Student: The target is the uncharacterized protein Mb0031 from Mycobacterium bovis: MVSGSDSRSEPSQLSDRDLVESVLRDLSEAADKWEALVTQAETVTYSVDLGDVRAVANSDGRLLELTLHPGVMTGYAHGELADRVNLAITALRDEVEAENRARYGGRLQ

The starting binder is a nanobody: EVQLVESGGGVVQPGGSLRLSCAASGFTIRFYDLYWYRQAAGIERELIARINFFGRAEYVDSVKGRFTISRDNSENTMYLQMNSLRAEDTGLYYCAAESIVKRSDKSSFYWGQGTLVTVSS

A model of the two together, with the target as the first chain:
Amino acid sequence: MVSGSDSRSEPSQLSDRDLVESVLRDLSEAADKWEALVTQAETVTYSVDLGDVRAVANSDGRLLELTLHPGVMTGYAHGELADRVNLAITALRDEVEAENRARYGGRLQ
Amino acid sequence: EVQLVESGGGVVQPGGSLRLSCAASGFTIRFYDLYWYRQAAGIERELIARINFFGRAEYVDSVKGRFTISRDNSENTMYLQMNSLRAEDTGLYYCAAESIVKRSDKSSFYWGQGTLVTVSS
Repeated sequence: MVSGSDSRSEPSQLSDRDLVESVLRDLSEAADKWEALVTQAETVTYSVDLGDVRAVANSDGRLLELTLHPGVMTGYAHGELADRVNLAITALRDEVEAENRARYGGRLQ
Repeated sequence: EVQLVESGGGVVQPGGSLRLSCAASGFTIRFYDLYWYRQAAGIERELIARINFFGRAEYVDSVKGRFTISRDNSENTMYLQMNSLRAEDTGLYYCAAESIVKRSDKSSFYWGQGTLVTVSS
């Protein structure tokens, strides 16, 4: 239908009904699009595997998994371990935040 | 939005040198493994060099000792220094970038459009 595409139409009772119907349709479409985006985001996982450290997060940035290779506990100074873990988490966070910015305009952290 | 743009290709005599650049935009290369591929006429695109996000470089035998891959995270750019060029080095050179973060729903592997290198007398 072309009633919503004609920006030159003047308001009238029929035009007011057309406007209301158009707005309701637009809101319904936006709600559907938003729900699809949220659903897709909720199922996406992000993983990084450095060999010695593996980490997994969801689209909310919640850490789901942190796994250390067996040799890390005996072969690393505590500062080195912390650095490797922080590296993995920073990589995950950066990727999650970049995607959220692209999908939601940077409003979700 | 995400782009890799190669530059520095051209015509050079055998034994000459070229330096290729690969500038990234729309993402930062900090947590990316980076690659150079080349494609000669009638041949599939082949990997020739890679540099991981820590800076460790690896090369195929045919370019080892002649080509040097490097990265500059502060300029968001990767380079390929090509020395002692030979006729068989002629081809399209592509950069590529792959996130070390894997997603469950899609690939994070990006290609450039290529820059032409011609080695001829």

Where do they meet?

Tutor: At a target strand, T45 to D49, and a helical face from L87 to R103. The nanobody's CDR3 pairs with the strand, while its F31 in CDR1 and F53 and F54 in CDR2 gather around target L87. All structures and binding effects here are computed, not measured.

Student: What happens with the CDR3 mutations I100F, V101Y, K102V and R103L?

Tutor: Computed binding goes down sharply, and no reliable pose emerges. Binder I100 and V101 normally fit against target residues including V48, A91 and L92. Aromatic rings may crowd that patch, though no mutation is isolated.

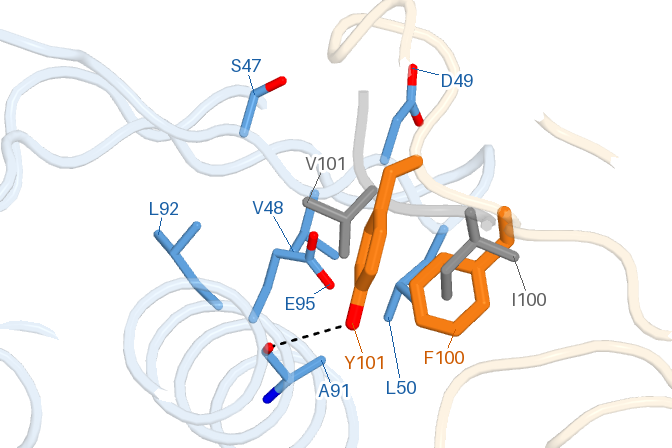
V101Y and I100F near target V48, A91 and L92, with old side chains gray, new ones orange and target residues blue. Each close-up shows one of several predicted models, with close polar atoms joined by dashes; the text follows the consensus of the predictions, so the two can differ.

Student: And F31W alone?

Tutor: It is predicted to be neutral, so the start remains the parent, the design being built on. Tryptophan keeps phenylalanine's contacts with target L87, T90 and A91 and adds a hydrogen bond to D94, while CDR3 packing shifts.

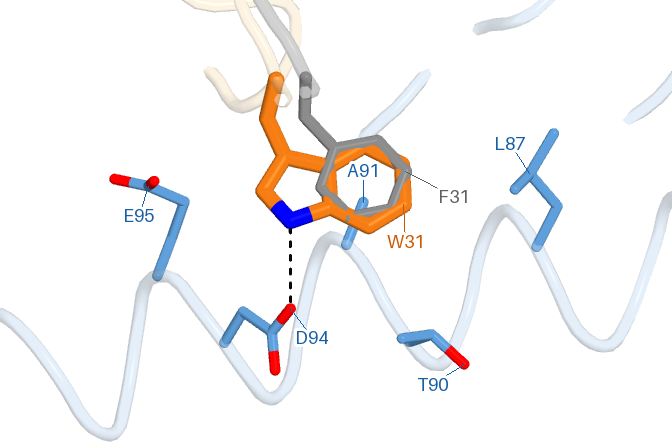
F31W beside target L87, T90, A91 and D94.

Student: What about Y32N, F53Q, I100G and K106H?

Tutor: That scores far below the parent and cannot be placed confidently. It removes hydrophobic side chains facing target V48, L50, L87 and A91, plus the lysine paired with E99. Any of these losses could matter.

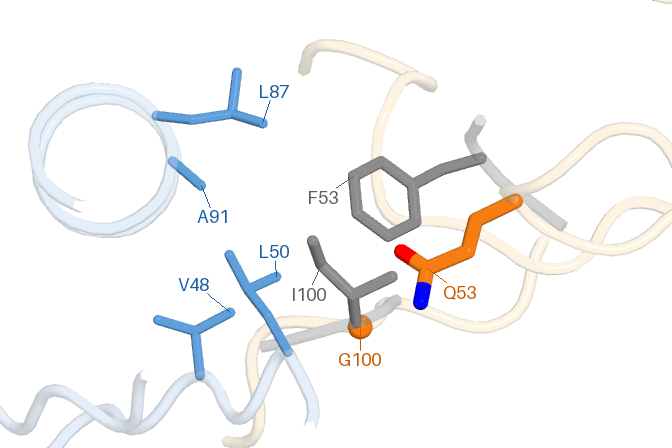
I100G and F53Q with target V48, L50, L87 and A91.

Student: How does F53Y fare?

Tutor: It scores slightly above the parent and replaces it. Tyrosine only grazes target L50 and L87, where phenylalanine packed, while binder F31 gains contact with target D94. The contacts don't clearly explain the gain.

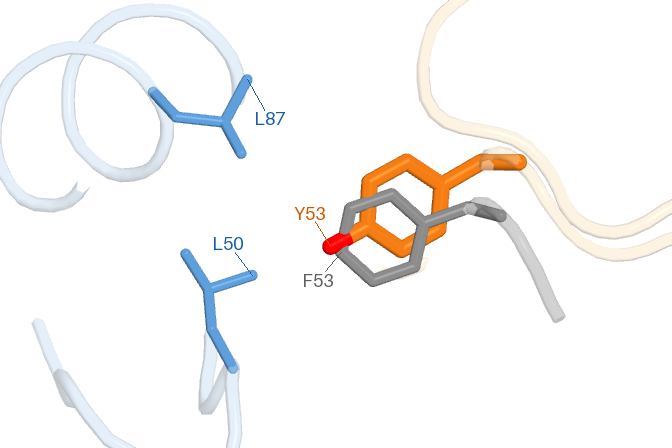
F53Y beside target L50 and L87.

Student: And F31W on this parent?

Tutor: Computed binding goes down slightly, so F31 stays. Tryptophan again hydrogen-bonds to target D94, and binder R30 forms a salt bridge there, but binder S99 loses its bond to target E95. Extra contacts need not bring a net gain.

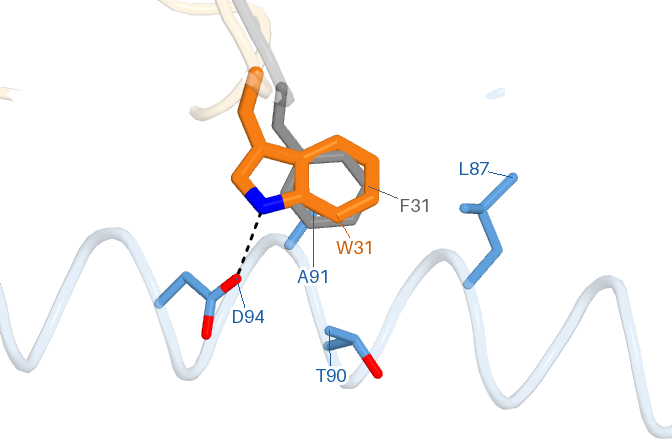
F31W against target L87, T90, A91 and D94.

Student: What do F31L, Y53F, K106R and S107D do?

Tutor: They are predicted to be strongly deleterious. Leucine loses the ring's hold on the target helix, whereas arginine preserves the bridge to target E99. Position 31 is therefore a plausible, unproven cause.

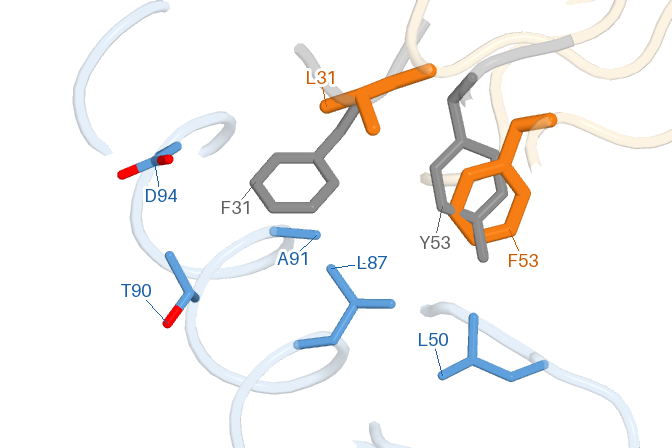
F31L and Y53F with target L50, L87, T90 and A91.

Student: Suppose the step is Y53V, K102L, S104N and S108Y?

Tutor: It scores slightly below the parent. Hydrogen bonds from binder Y32 and S99 to target E95 disappear, but positions 102 and 104 keep their backbone bonds to target S47 and T45. Such pairing can survive side-chain changes, perhaps limiting the cost.

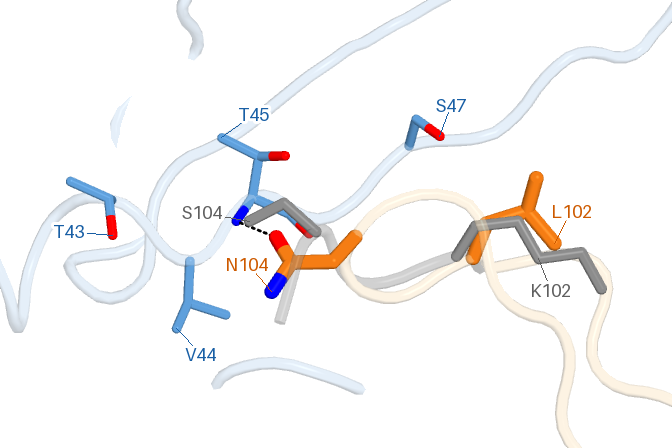
S104N and K102L along target T43, V44, T45 and S47.

Student: What about G26Y?

Tutor: Computed binding is essentially unchanged, and the parent stays. This CDR1 glycine only brushes target A98 and R101, and tyrosine finds no lasting contact.

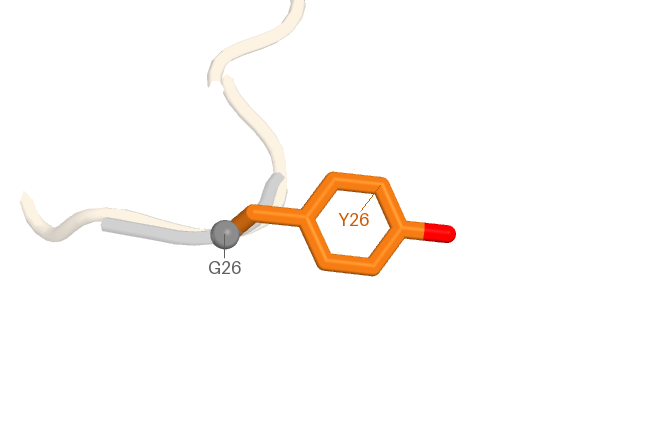
G26Y, with no target residue close enough to draw.

Student: And F31W with R103V?

Tutor: Computed binding goes up, making this the parent. W31 hydrogen-bonds to target D94. Valine keeps arginine's packing against target Y46 but gives up its bridge to E99, while binder D105 now pairs with target R103. Since F31W alone was slightly deleterious, R103V makes the difference here, possibly by removing a positive charge near the target's own arginine.

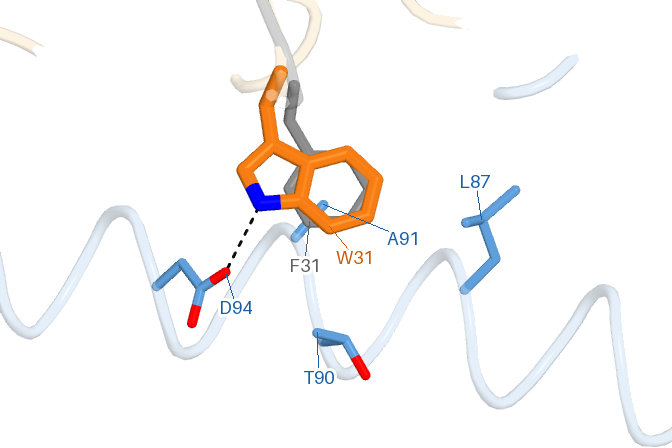
F31W facing target L87, T90, A91 and D94.

Student: How about W31R, Y53F, S99G and V103R?

Tutor: The set scores below the parent. Binder R31 forms a salt bridge with target D94, but the restored arginine at 103 sits near target R103, which loses its bridge to binder D105. Repulsion may contribute.

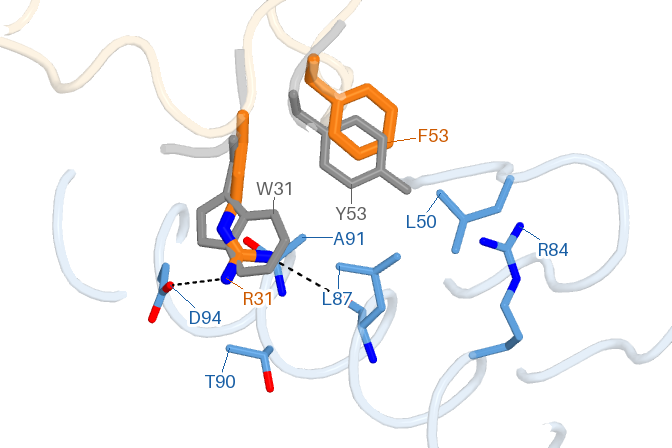
W31R and Y53F with target L50, L87, A91 and D94.

Student: And T28S, W31F, V103R and S104N?

Tutor: Computed binding goes down. Position 28 has no steady contact either way, and N104 adds hydrogen bonds to target T43 and T45. However, the bond from position 31 to target D94 goes, and the two arginines are neighbours again.

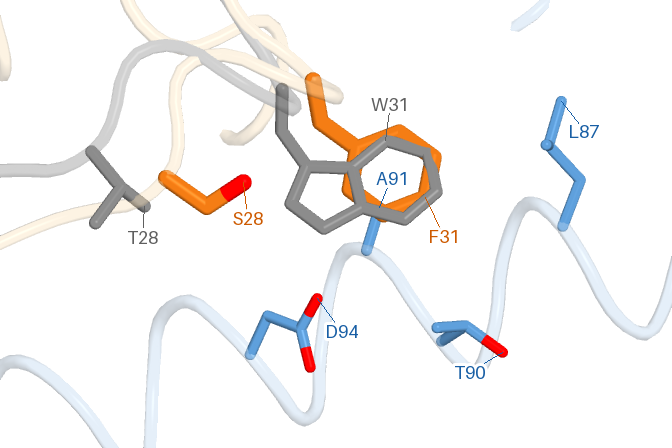
W31F and T28S with target L87, T90, A91 and D94.

Student: What follows from W31F, D33H, S104N and D105G?

Tutor: They are predicted to be deleterious. Phenylalanine cannot hydrogen-bond to target D94, and glycine loses aspartate's contacts with target V44 and R103. Salt bridges from binder R30 and K106 also vanish, so the cost may be shared.

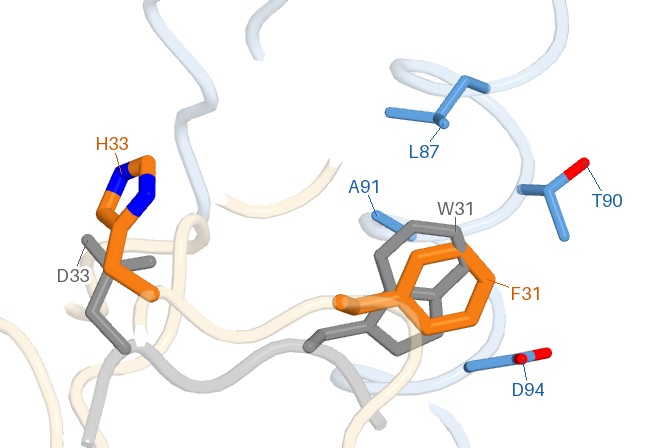
W31F and D33H with target L87, T90, A91 and D94.

Student: What about I100Y and K106N?

Tutor: That pair scores far below the parent, leaving no dependable pose. Isoleucine rested on target V48 and lysine paired with target E99. Crowding, a lost charge pair or both could be responsible.

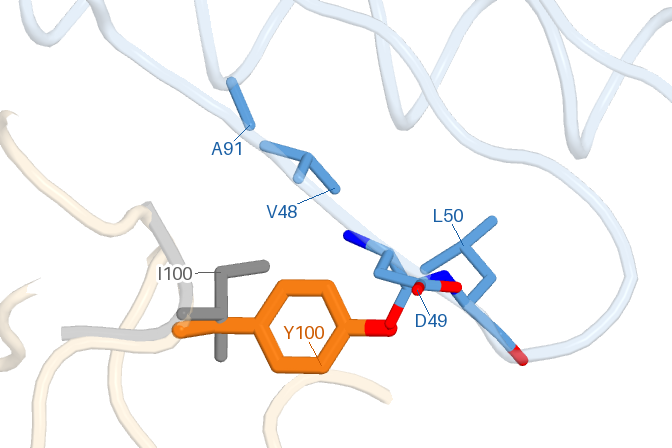
I100Y near target V48, D49, L50 and A91.

Student: And V103Y?

Tutor: Computed binding goes down slightly. Tyrosine retains contact with target Y46 and adds hydrogen bonds to E95 and E99, but binder R30, Y53 and K106 each lose an interaction. Accommodating the ring may offset its new bonds.

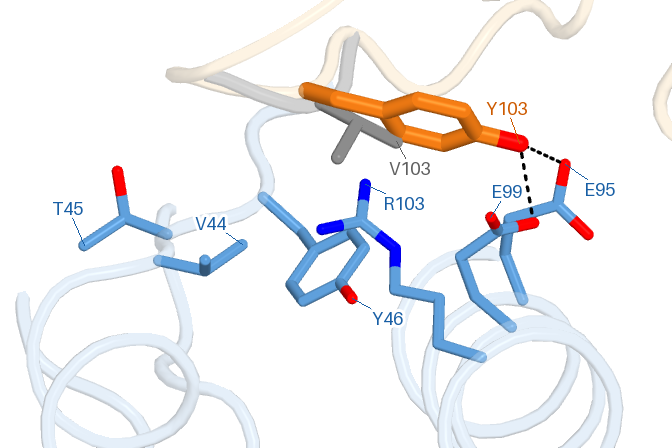
V103Y among target Y46, E95, E99 and R103.

Student: How do S99G and S107D fare?

Tutor: They score level with the parent, which stays. Binder S99 only skims target E95, and S107 and both replacements lack steady contacts, so little seems at stake.

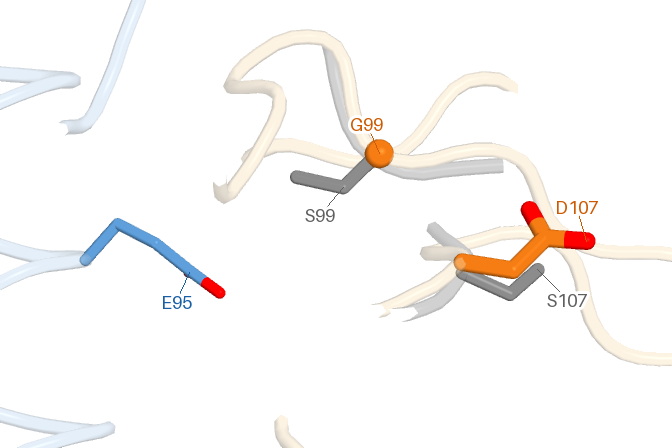
S99G and S107D with target E95.

Student: And V103L?

Tutor: It is predicted to be neutral, so valine remains. Leucine reaches target E99 as well as Y46, but contacts elsewhere slip, including binder R30's salt bridge. Either aliphatic side chain seems to serve.

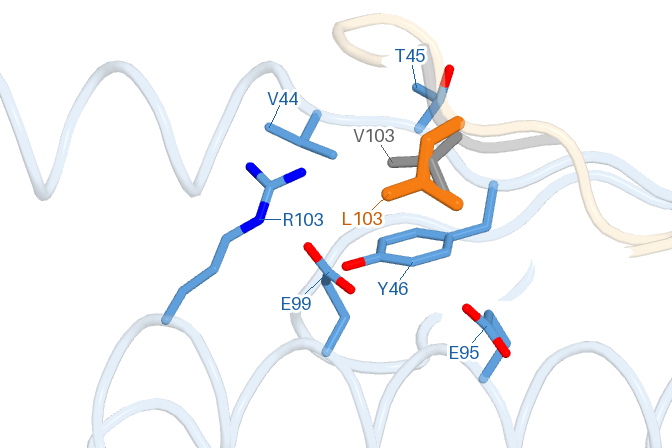
V103L among target Y46, E95, E99 and R103.

Student: What about W31F, Y53F, D105G and S107P?

Tutor: Computed binding goes down. CDR2 packs more extensively, yet W31's hydrogen bond to target D94 and D105's contacts with target V44 and R103 are gone. Those losses plausibly outweigh the packing.

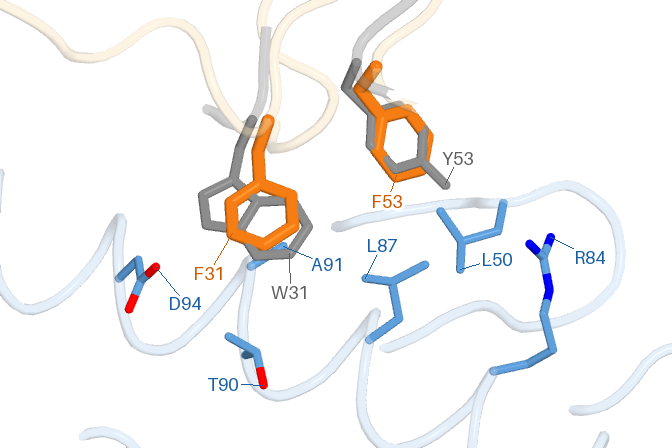
W31F and Y53F with target L50, R84, L87 and D94.

Student: And D33N, Y53F, F54D and S99G?

Tutor: This step is predicted to be beneficial and becomes the parent. F53 lies against target L50 as well as L87, while N33, D54 and G99 make no steady contacts. The added packing may help, but F53Y was slightly favorable earlier, so the contacts leave the cause unsettled.

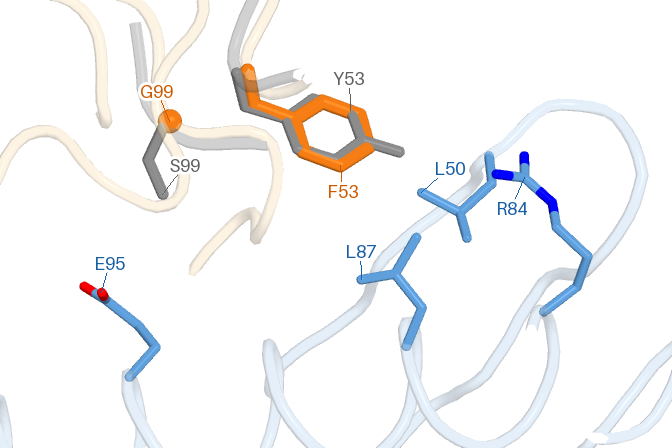
Y53F and S99G with target L50, R84, L87 and E95.

Student: Which design comes out best overall?

Tutor: This one, carrying F31W, D33N, F54D, S99G and R103V: EVQLVESGGGVVQPGGSLRLSCAASGFTIRWYNLYWYRQAAGIERELIARINFDGRAEYVDSVKGRFTISRDNSENTMYLQMNSLRAEDTGLYYCAAEGIVKVSDKSSFYWGQGTLVTVSS

It scores far above the start, with a confidently predicted interface.

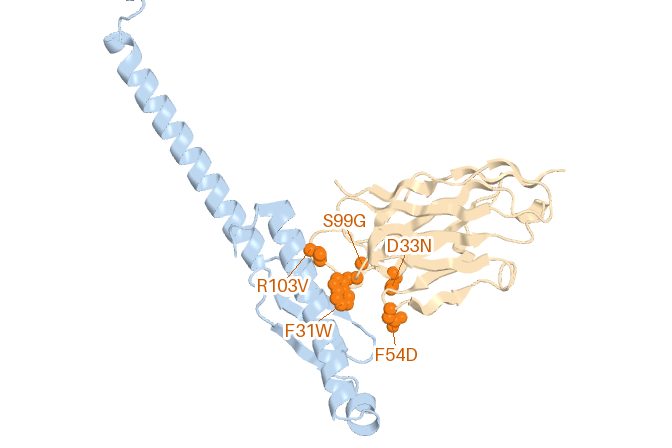
The whole final complex, with the target pale blue, the binder pale orange and side chains that differ from the start as orange spheres.

Student: So what does this target want from a binder?

Tutor: The predictions favor a CDR3 whose backbone at 102 and 104 pairs with target S47 and T45, with aliphatic I100 against target V48 and V101 between strand and helix. At binder 103 they favor valine or leucine on target Y46. Nearby, acidic D105 pairs with target R103 and basic K106 with target E99, though neither is tested alone.

They also favor an aromatic residue at 31 over target L87, T90 and A91. Tryptophan adds a bond to target D94 but brings no gain by itself. Phenylalanine or tyrosine suits binder 53, beside target L50 and L87.

They argue against arginine at binder 103 and, with less certainty because the mutations come in groups, against leucine at 31, glycine or aromatics at 100, and removing the charges at 105 and 106.